Nanobody design against a Dactylosporangium phosphopantetheine-binding protein

The site on this phosphopantetheine-binding protein from Dactylosporangium posed a problem of mixed chemistry. Its largely helical surface set leucines, isoleucines and a tyrosine beside small polar residues and acidic side chains. A binder had to cover the nonpolar groups without stranding the polar ones away from water. The starting binder was a nanobody (VHH) of 118 residues.

Target sequence: MSVDVERDALREELFAMVSRSTGGALESGESFGVATEFPDTGMTSISYLELIDGLETKYGVVVDLESDGLRLTSIDKVVDFLLEQGVAA

Starting nanobody: QVQLVETGGGLVQPGGSLKLSCAASGSTSGIKSMGWYRQAPGKQRELVATMFGSIPLFSEDSVKGRFTISRDNAKNTVYLQMNSLKPEDTAVYYCNALRRSGTIQEYWGQGTQVTVSS

Structure prediction before any mutation:
Amino acid sequence: MSVDVERDALREELFAMVSRSTGGALESGESFGVATEFPDTGMTSISYLELIDGLETKYGVVVDLESDGLRLTSIDKVVDFLLEQGVAA
Amino acid sequence: QVQLVETGGGLVQPGGSLKLSCAASGSTSGIKSMGWYRQAPGKQRELVATMFGSIPLFSEDSVKGRFTISRDNAKNTVYLQMNSLKPEDTAVYYCNALRRSGTIQEYWGQGTQVTVSS
């Protein structure tokens, strides 16, 4: 599986997780893409924390918000974080 | 349990500044975010700004340009610097914290009044 195909698979999974964590308020589209910064979307702290919990549960990663937080502010940054942790789609 | 104590509210003229402080005490390990909501008379409580880990989150661009949020990790304290204050910023400002210890637990302070009036 090529890196581009693996990245696309992770992107789609993460869009679904963000949609679930925000109750459908954030969906992929013109206003919310892979580079859109979550802080700029009005994402709440509760929704953000639910997303982080979802990442830990689904991918088996450990997230430290104090040290990792700035690496988790967009879909593609989360993809990069997951790939760095050895996660495969 | 977590207790949140706000200070720094008051009466200021339009264009003025205030700095709010909120200190957390008690079972503070596991706090993942600390921040500020506000409630004006007759309105619903709304997010102003929060520190989610190291990430500042704001409710809207107009607040983001005038307000700055920061955190002193050693004191479990979050600050809201409010500049260029307008009458529509008049509200009770509430400190909020999210703590994760198995489940997500939400805590609120008693609130501090900010009044912007000539």

All structures and binding effects were computer predictions, and none was measured. Residues are numbered sequentially along each chain, not by an antibody scheme. Every mutation was in the binder, and each mutant was made from and compared with the best design so far, called the template.

The first mutant combined F52L in CDR2 with G102R and T103G in CDR3. Phe52 had rested against the target's Ser45, Tyr48, Leu49, Ile52 and Leu65, while Gly102 and Thr103 had no steady contact. Together the mutations helped predicted binding, and this mutant became the template. Leu52 kept the target's Tyr48, Leu49 and Leu65, and the CDR3 replacements made no lasting contact. The binder's Lys32 lost the target's Leu65, but its Ser54 gained hydrogen bonds to the backbone of Leu65 and Glu66. The smaller leucine may have let CDR2 settle closer, although its contribution was not isolated.

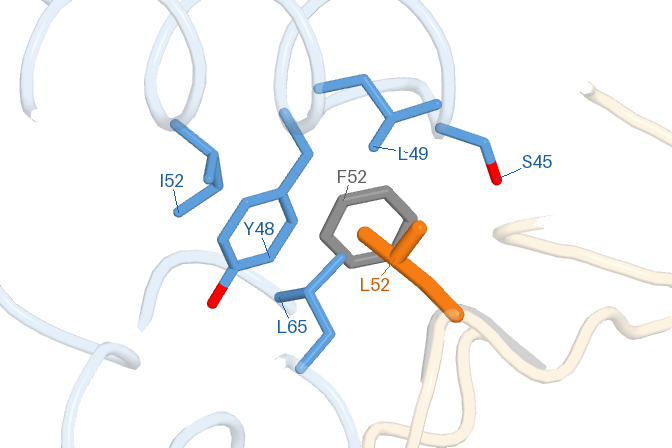
F52L near the target's Tyr48, Leu49 and Leu65, with the old side chain gray, the new one orange and target residues blue. In every panel, a dashed line is a polar contact in that particular model; some don't hold up in repeat predictions, and the text doesn't count them.

S54G and L57Y in CDR2 came with R100K in CDR3. Ser54 had bonded to the target's backbone, Leu57 had covered its Pro39, Ser45 and Tyr48, and Arg100 had formed salt bridges with its Asp53 and Glu56. This binder was a much weaker predicted hit than the template. Gly54 lost the hydrogen bonds, Tyr57 kept only Pro39, and Lys100 paired with Asp53 alone. Each position gave something up, so the loss could not be assigned to one.

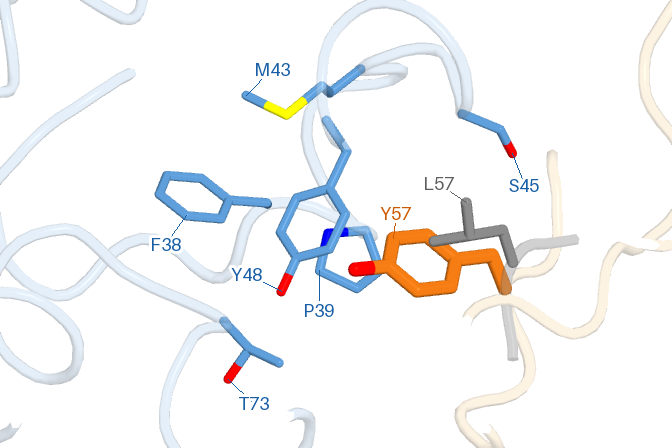
L57Y beside the target's Pro39, Ser45 and Tyr48.

K32W in CDR1 was paired with L57E. Lys32 had lain against the target's Leu49, and Leu57 against its Pro39, Ser45 and Tyr48. This form was predicted to grip the target far less tightly. No reliable binding arrangement emerged, leaving no new contacts to examine. A rigid indole may have been hard to accommodate, or a carboxylate may have been costly on a mostly nonpolar patch.

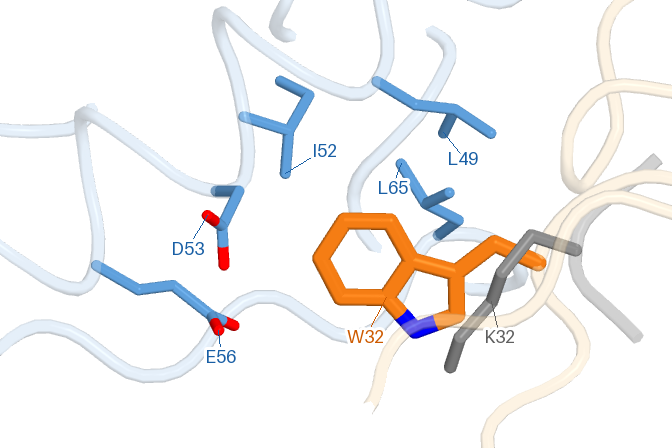
K32W with the target's Leu49, Ile52 and Asp53.

S33Y changed a CDR1 serine that only grazed the target's Ser45. The mutation left the nanobody a much weaker binder in the prediction, and the model could not place it confidently. Since this was a lone mutation, the likeliest reading was that position 33 had no room for an aromatic ring.

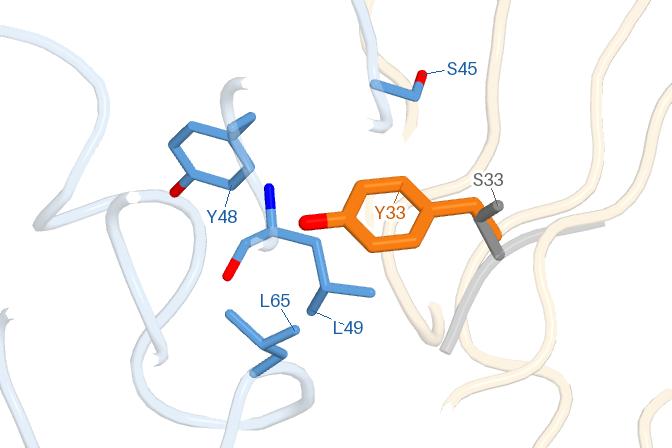
S33Y near the target's Ser45, Tyr48 and Leu49.

I55H replaced a CDR2 isoleucine that sat against the target's Tyr48, Gly69 and Thr73. Set against the template, the mutant was a weaker predicted binder. His55 left those residues, touched the target's Glu66 and Leu70, and hydrogen-bonded to the backbone of Leu65 and Glu66. The binder's Leu52 and Ser54 both lost their hold on Leu65. The new polar contacts apparently did not repay the loss of nonpolar packing and the disturbance to the loop.

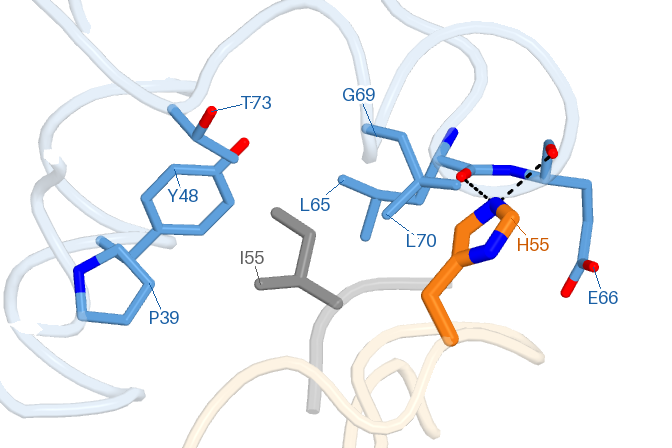
I55H among the target's Tyr48, Glu66, Gly69 and Leu70.

The next mutant carried L52I, G53N and L98M. Leu52 had contacted the target's Tyr48, Leu49 and Leu65, Gly53 had brushed its Leu65 and Glu66, and Leu98 in CDR3 had covered its Ser45, Ile46 and Leu49. Versus the template, this was predicted to be much the weaker binder. Its placement was uncertain. Both leucine replacements stayed hydrophobic, so altered shape or the added side chain at 53 was a plausible cause.

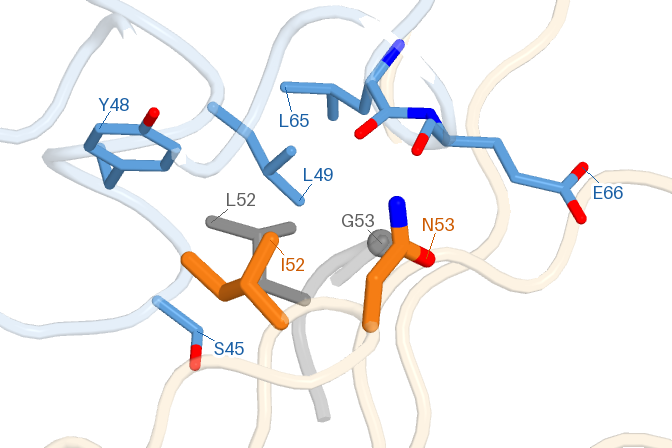
L52I and G53N near the target's Tyr48, Leu49, Leu65 and Glu66.

L52F restored the original ring where leucine had met the target's Tyr48, Leu49 and Leu65, while G53D put an acid in place of the glycine skimming its Leu65 and Glu66. The pair hurt predicted binding. Phe52 touched Ser45, Tyr48 and Leu65, and the new aspartate lay close to the target's Asp64 and Glu66. The binder's Ser54 traded its bonds to the target's backbone for one to the Glu66 side chain. Charge repulsion and the bulkier ring could each have displaced the loop.

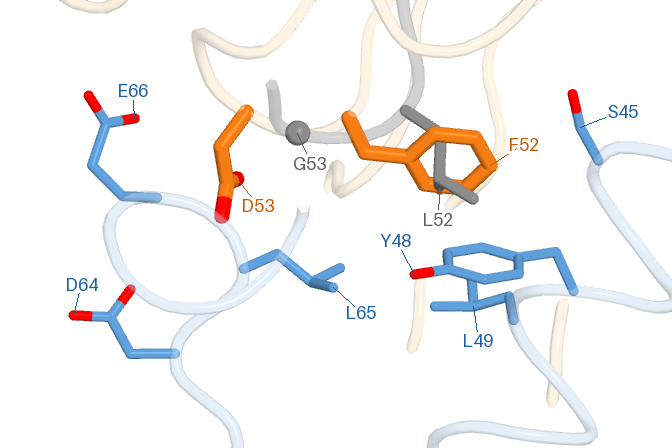
L52F and G53D with the target's Tyr48, Asp64, Leu65 and Glu66.

T50E lengthened a CDR2 residue that had scarcely reached the target's Ser45. The resulting binder was a weaker hit than the template in the computation. Glu50 of the binder hydrogen-bonded to both the side chain and backbone of Ser45, and the binder's Ser33 also bonded to that serine. However, Ser54 lost its backbone-to-backbone bond with the target's Leu65 and its contacts with Glu66. Bonds gained at Ser45 seemingly came at the expense of a more useful fit elsewhere, and partly burying a charge may have added to the cost.

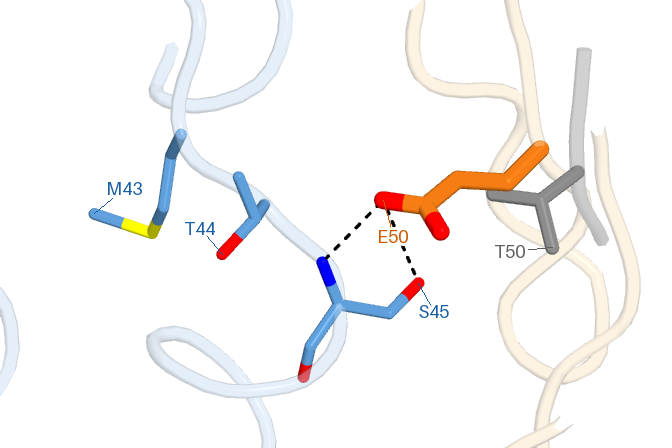
T50E beside the target's Met43, Thr44 and Ser45.

G53Y was combined with E106R in CDR3. Both old residues had been marginal contacts, Gly53 with the target's Leu65 and Glu66, and Glu106 with its Ile46. This form was expected to hold the target far less tightly, and no dependable complex was found. Like the other replacements of Gly53, tyrosine may have crowded the loop or denied it a backbone shape easy for glycine, though the charge reversal could also have mattered.

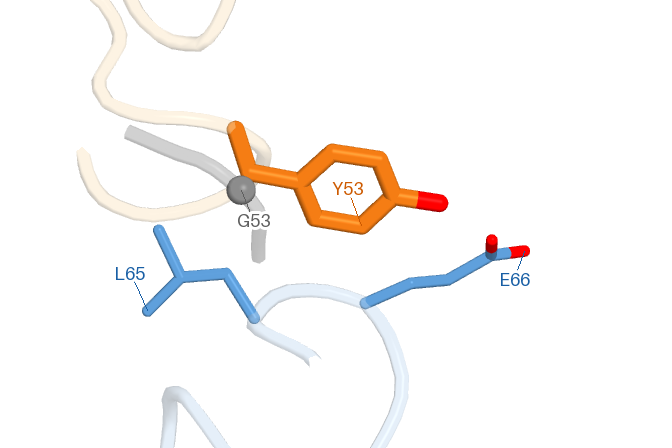
G53Y next to the target's Leu65 and Glu66.

L52Y and S54T enlarged the leucine on the target's Tyr48, Leu49 and Leu65 and the serine bonded to the backbone of its Leu65 and Glu66. They left the nanobody a far weaker predicted binder, with no trustworthy orientation. Tyrosine brought a hydroxyl to a largely nonpolar patch, and threonine added a branch where the two backbones met. Either might have prevented a close approach.

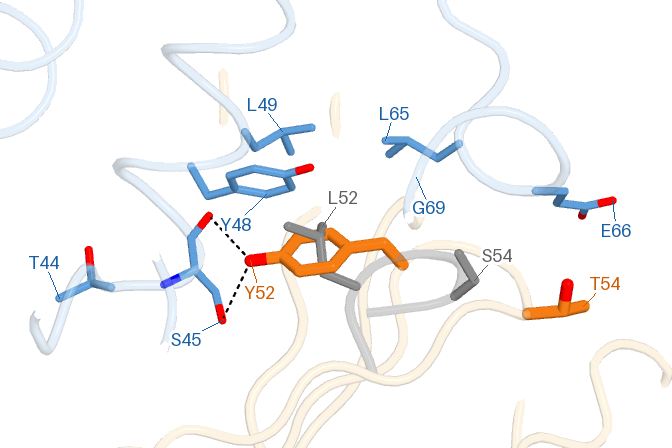
L52Y and S54T with the target's Tyr48, Leu49, Leu65 and Glu66.

S54D and L98R introduced charges in place of Ser54, which bonded to the target's Leu65 and Glu66, and Leu98, which covered its Ser45, Ile46 and Leu49. Compared with the template, the mutant was a much weaker binder in the model. It could not be docked with confidence. Aspartate would have faced backbone carbonyls and an acidic neighbor, and arginine a hydrophobic surface, so both were plausible liabilities.

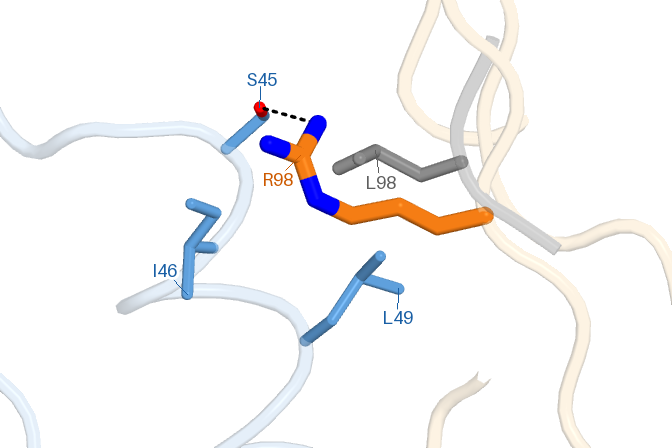
L98R against the target's Ser45, Ile46 and Leu49.

P56I replaced a CDR2 proline that made only glancing contact with the target's Pro39. Versus the template, this mutant was predicted to be the stronger binder, and it was carried forward. Ile56 itself still hardly touched Pro39. Instead, the binder's Ser54 shifted its packing from the target's Glu66 to Leu70 and gained a hydrogen bond to the Leu70 backbone. Framework Arg71 formed a salt bridge with the target's Glu66, while Leu52 lost Leu49. Removing the proline's constraint probably let the loop seat better, making the benefit indirect.

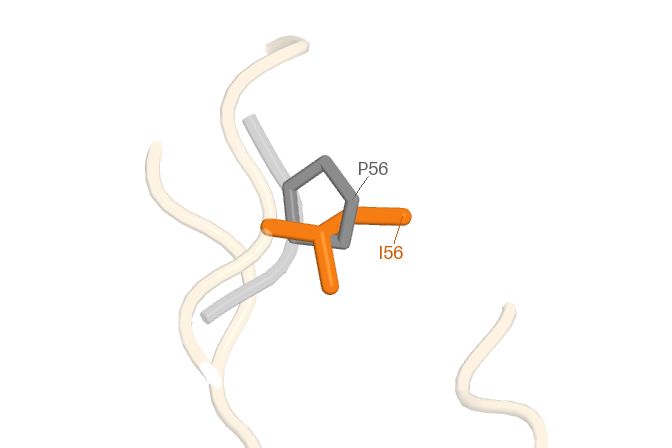
P56I, with no target residue close enough to be drawn.

I31L in CDR1 accompanied S54A. Ile31 had no steady contact, whereas Ser54 had bonded to the backbone of the target's Leu65, Glu66 and Leu70. The pair neither helped nor hurt predicted binding, and the template was retained. Leu31 stayed clear of the target. Ala54 lacked the hydroxyl bonds but kept the backbone-to-backbone bond with Leu65 and the packing on Leu70, suggesting that the hydroxyl was dispensable.

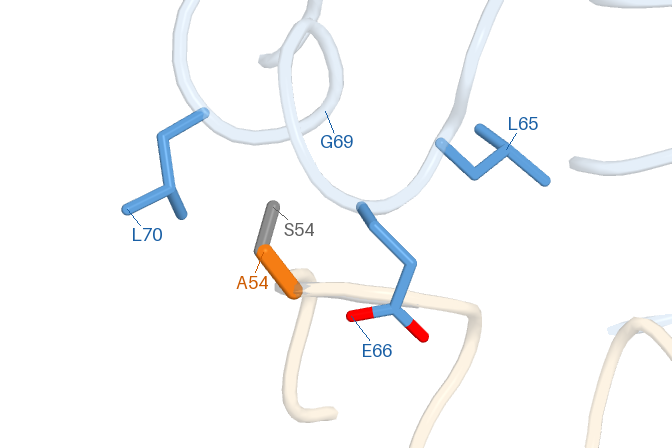
S54A with I31L out of focus, beside the target's Leu65, Glu66 and Leu70.

L52I and L98R were then tried together, where Leu52 had met the target's Tyr48 and Leu65, and Leu98 its Ser45 and Ile46. This binder was a far weaker predicted hit than the template and had no well-defined position on the target. Each mutation had already appeared in a mutant with the same fate. Early branching at 52 and charge at 98 both remained suspects, but neither was tested alone.

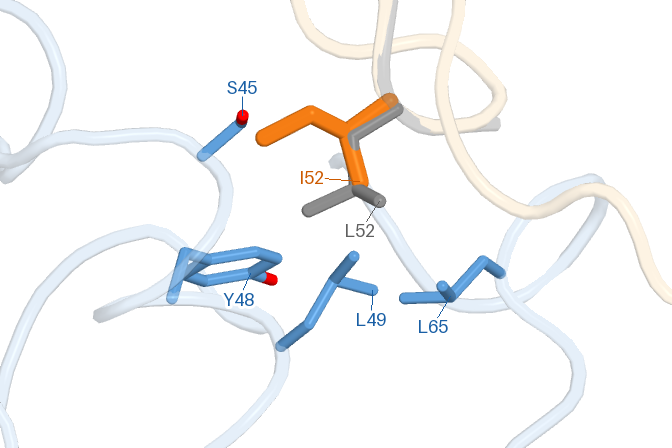
L52I near the target's Tyr48, Leu49 and Leu65.

Another mutant combined S54D, I55Q and E106V. Ser54 had bonded along the target's backbone, Ile55 had rested on its Tyr48 and Gly69, and Glu106 had grazed its Ile46. This form was modelled as gripping much less tightly. The binder shifted on the target, leaving Asp54 and Val106 without steady contacts and Gln55 against Leu70. The binder's Ser33 and Thr50 bonded to the target's Ser45, but Lys32, Leu52 and Leu57 lost Leu49, Leu65 and Pro39, respectively. Making this stretch of CDR2 more polar probably unseated it.

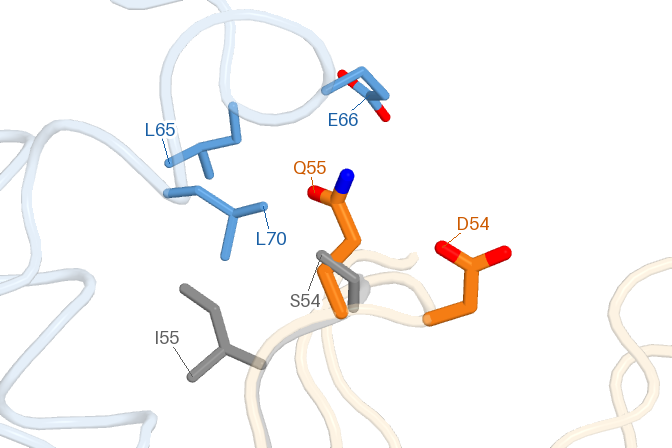
I55Q and S54D near the target's Leu65, Glu66 and Leu70, with the old binder laid onto the new pose.

S54A returned with F58T in CDR2. Ser54 had bonded to the target's Leu65, Glu66 and Leu70, and Phe58 had no steady contact. The mutations left the nanobody a stronger predicted binder, and it became the template. Ala54 again kept the Leu65 backbone bond and the Leu70 packing, while Thr58 made no lasting contact. Because S54A had been neutral alongside I31L, F58T may have contributed, but the contacts did not explain the gain.

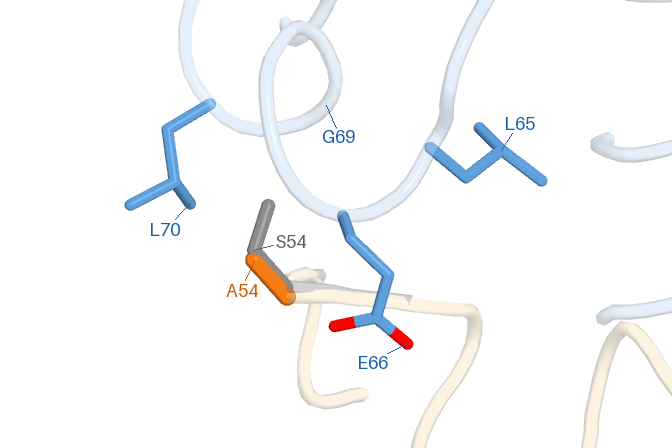
S54A with the target's Leu65, Glu66, Gly69 and Leu70.

S33A, A54S and S101R followed. Ser33 had brushed the target's Ser45, Ala54 had held its Leu65 and Leu70, and Ser101 in CDR3 had no steady contact. Set against the template, the mutant was a roughly equivalent predicted binder and was not adopted. Ser54 recovered its hydroxyl bonds, while Ala33 and Arg101 made no stable contact. Unless opposing effects cancelled, serine and alanine served about equally at 54.

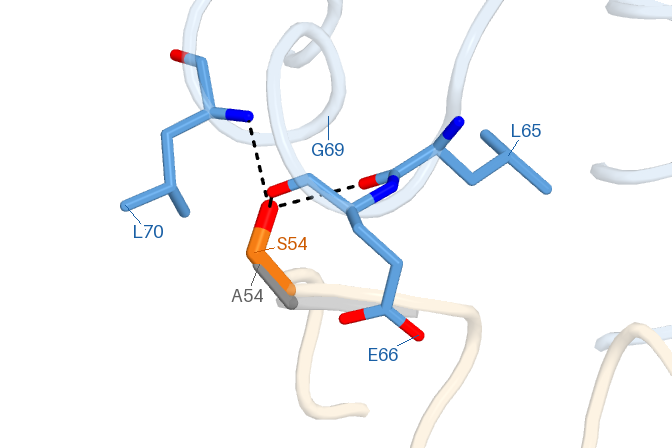
A54S near the target's Leu65, Glu66 and Leu70.

L98I and E106G changed the CDR3 leucine on the target's Ser45, Ile46 and Leu49 and the glutamate at the edge of its Ile46. Versus the template, this was predicted to be the weaker binder. Ile98 kept Ile46 and Leu49 but lost Ser45, and Gly106 had no steady contact. The binder's Ser33 gained a bond to Ser45, while Leu57 left that serine and Arg100 stopped packing on the target's Asp53. A poorer fit for isoleucine or a looser CDR3 could have accounted for this.

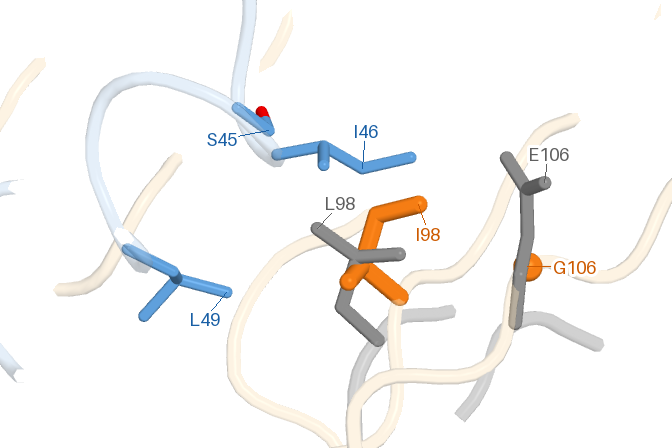
L98I and E106G with the target's Ser45, Ile46 and Leu49.

A54G removed the methyl group from a residue that packed on the target's Leu70 and shared a backbone hydrogen bond with its Leu65. The mutation hurt predicted binding, so the template stood. Gly54 kept the hydrogen bond but lost Leu70. The small side chain, whether alanine or serine, probably provided useful packing and steadied the loop.

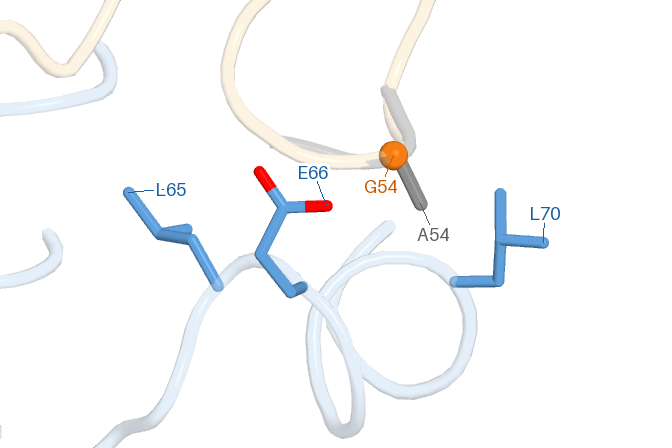
A54G beside the target's Leu65, Glu66 and Leu70.

The best design overall carried F52L, S54A, P56I, F58T, G102R and T103G. It was predicted to bind far better than the starting nanobody, with a confidently modelled interface.

Final nanobody: QVQLVETGGGLVQPGGSLKLSCAASGSTSGIKSMGWYRQAPGKQRELVATMLGAIILTSEDSVKGRFTISRDNAKNTVYLQMNSLKPEDTAVYYCNALRRSRGIQEYWGQGTQVTVSS

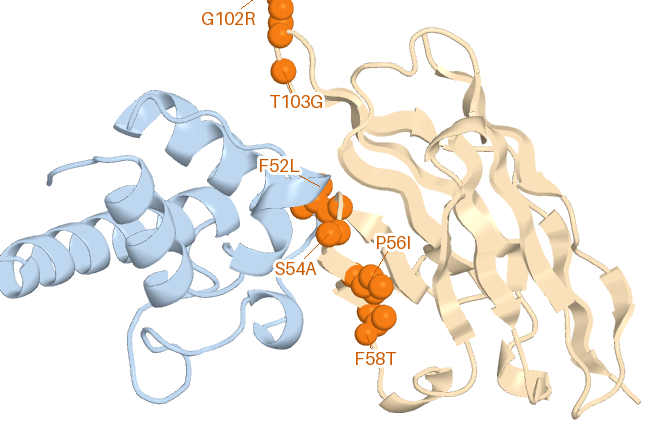
The whole final complex, with the target pale blue, the binder pale orange and side chains that differ from the start as orange spheres.

The predictions favored a closely fitted, mostly aliphatic CDR2. Leu52 covered the target's Tyr48 and Leu65, Ile55 its Tyr48 and Gly69, and Leu57 its Pro39, Ser45 and Tyr48. The preferred loop kept glycine at 53, had isoleucine instead of proline at 56, and used alanine or serine at 54 to touch the target's Leu70 while bonding backbone to backbone with Leu65. Outside CDR2, Leu98 covered the target's Ser45, Ile46 and Leu49, with Lys32 and Ile104 also on Leu49. The binder's Arg100 and Arg71 answered the target's Asp53 and Glu66.

Lone mutations gave the clearest warnings in the predictions, against tyrosine at binder position 33, glutamate at 50, glycine at 54 and histidine at 55. Combined mutations argued less firmly against acids at 53, 54 or 57, arginine at 98, and replacing the leucines at 52 and 98 even with similar residues. Overall, the predictions favored preserving nonpolar fit and the CDR2 backbone contact over adding hydrogen bonds that disturbed them.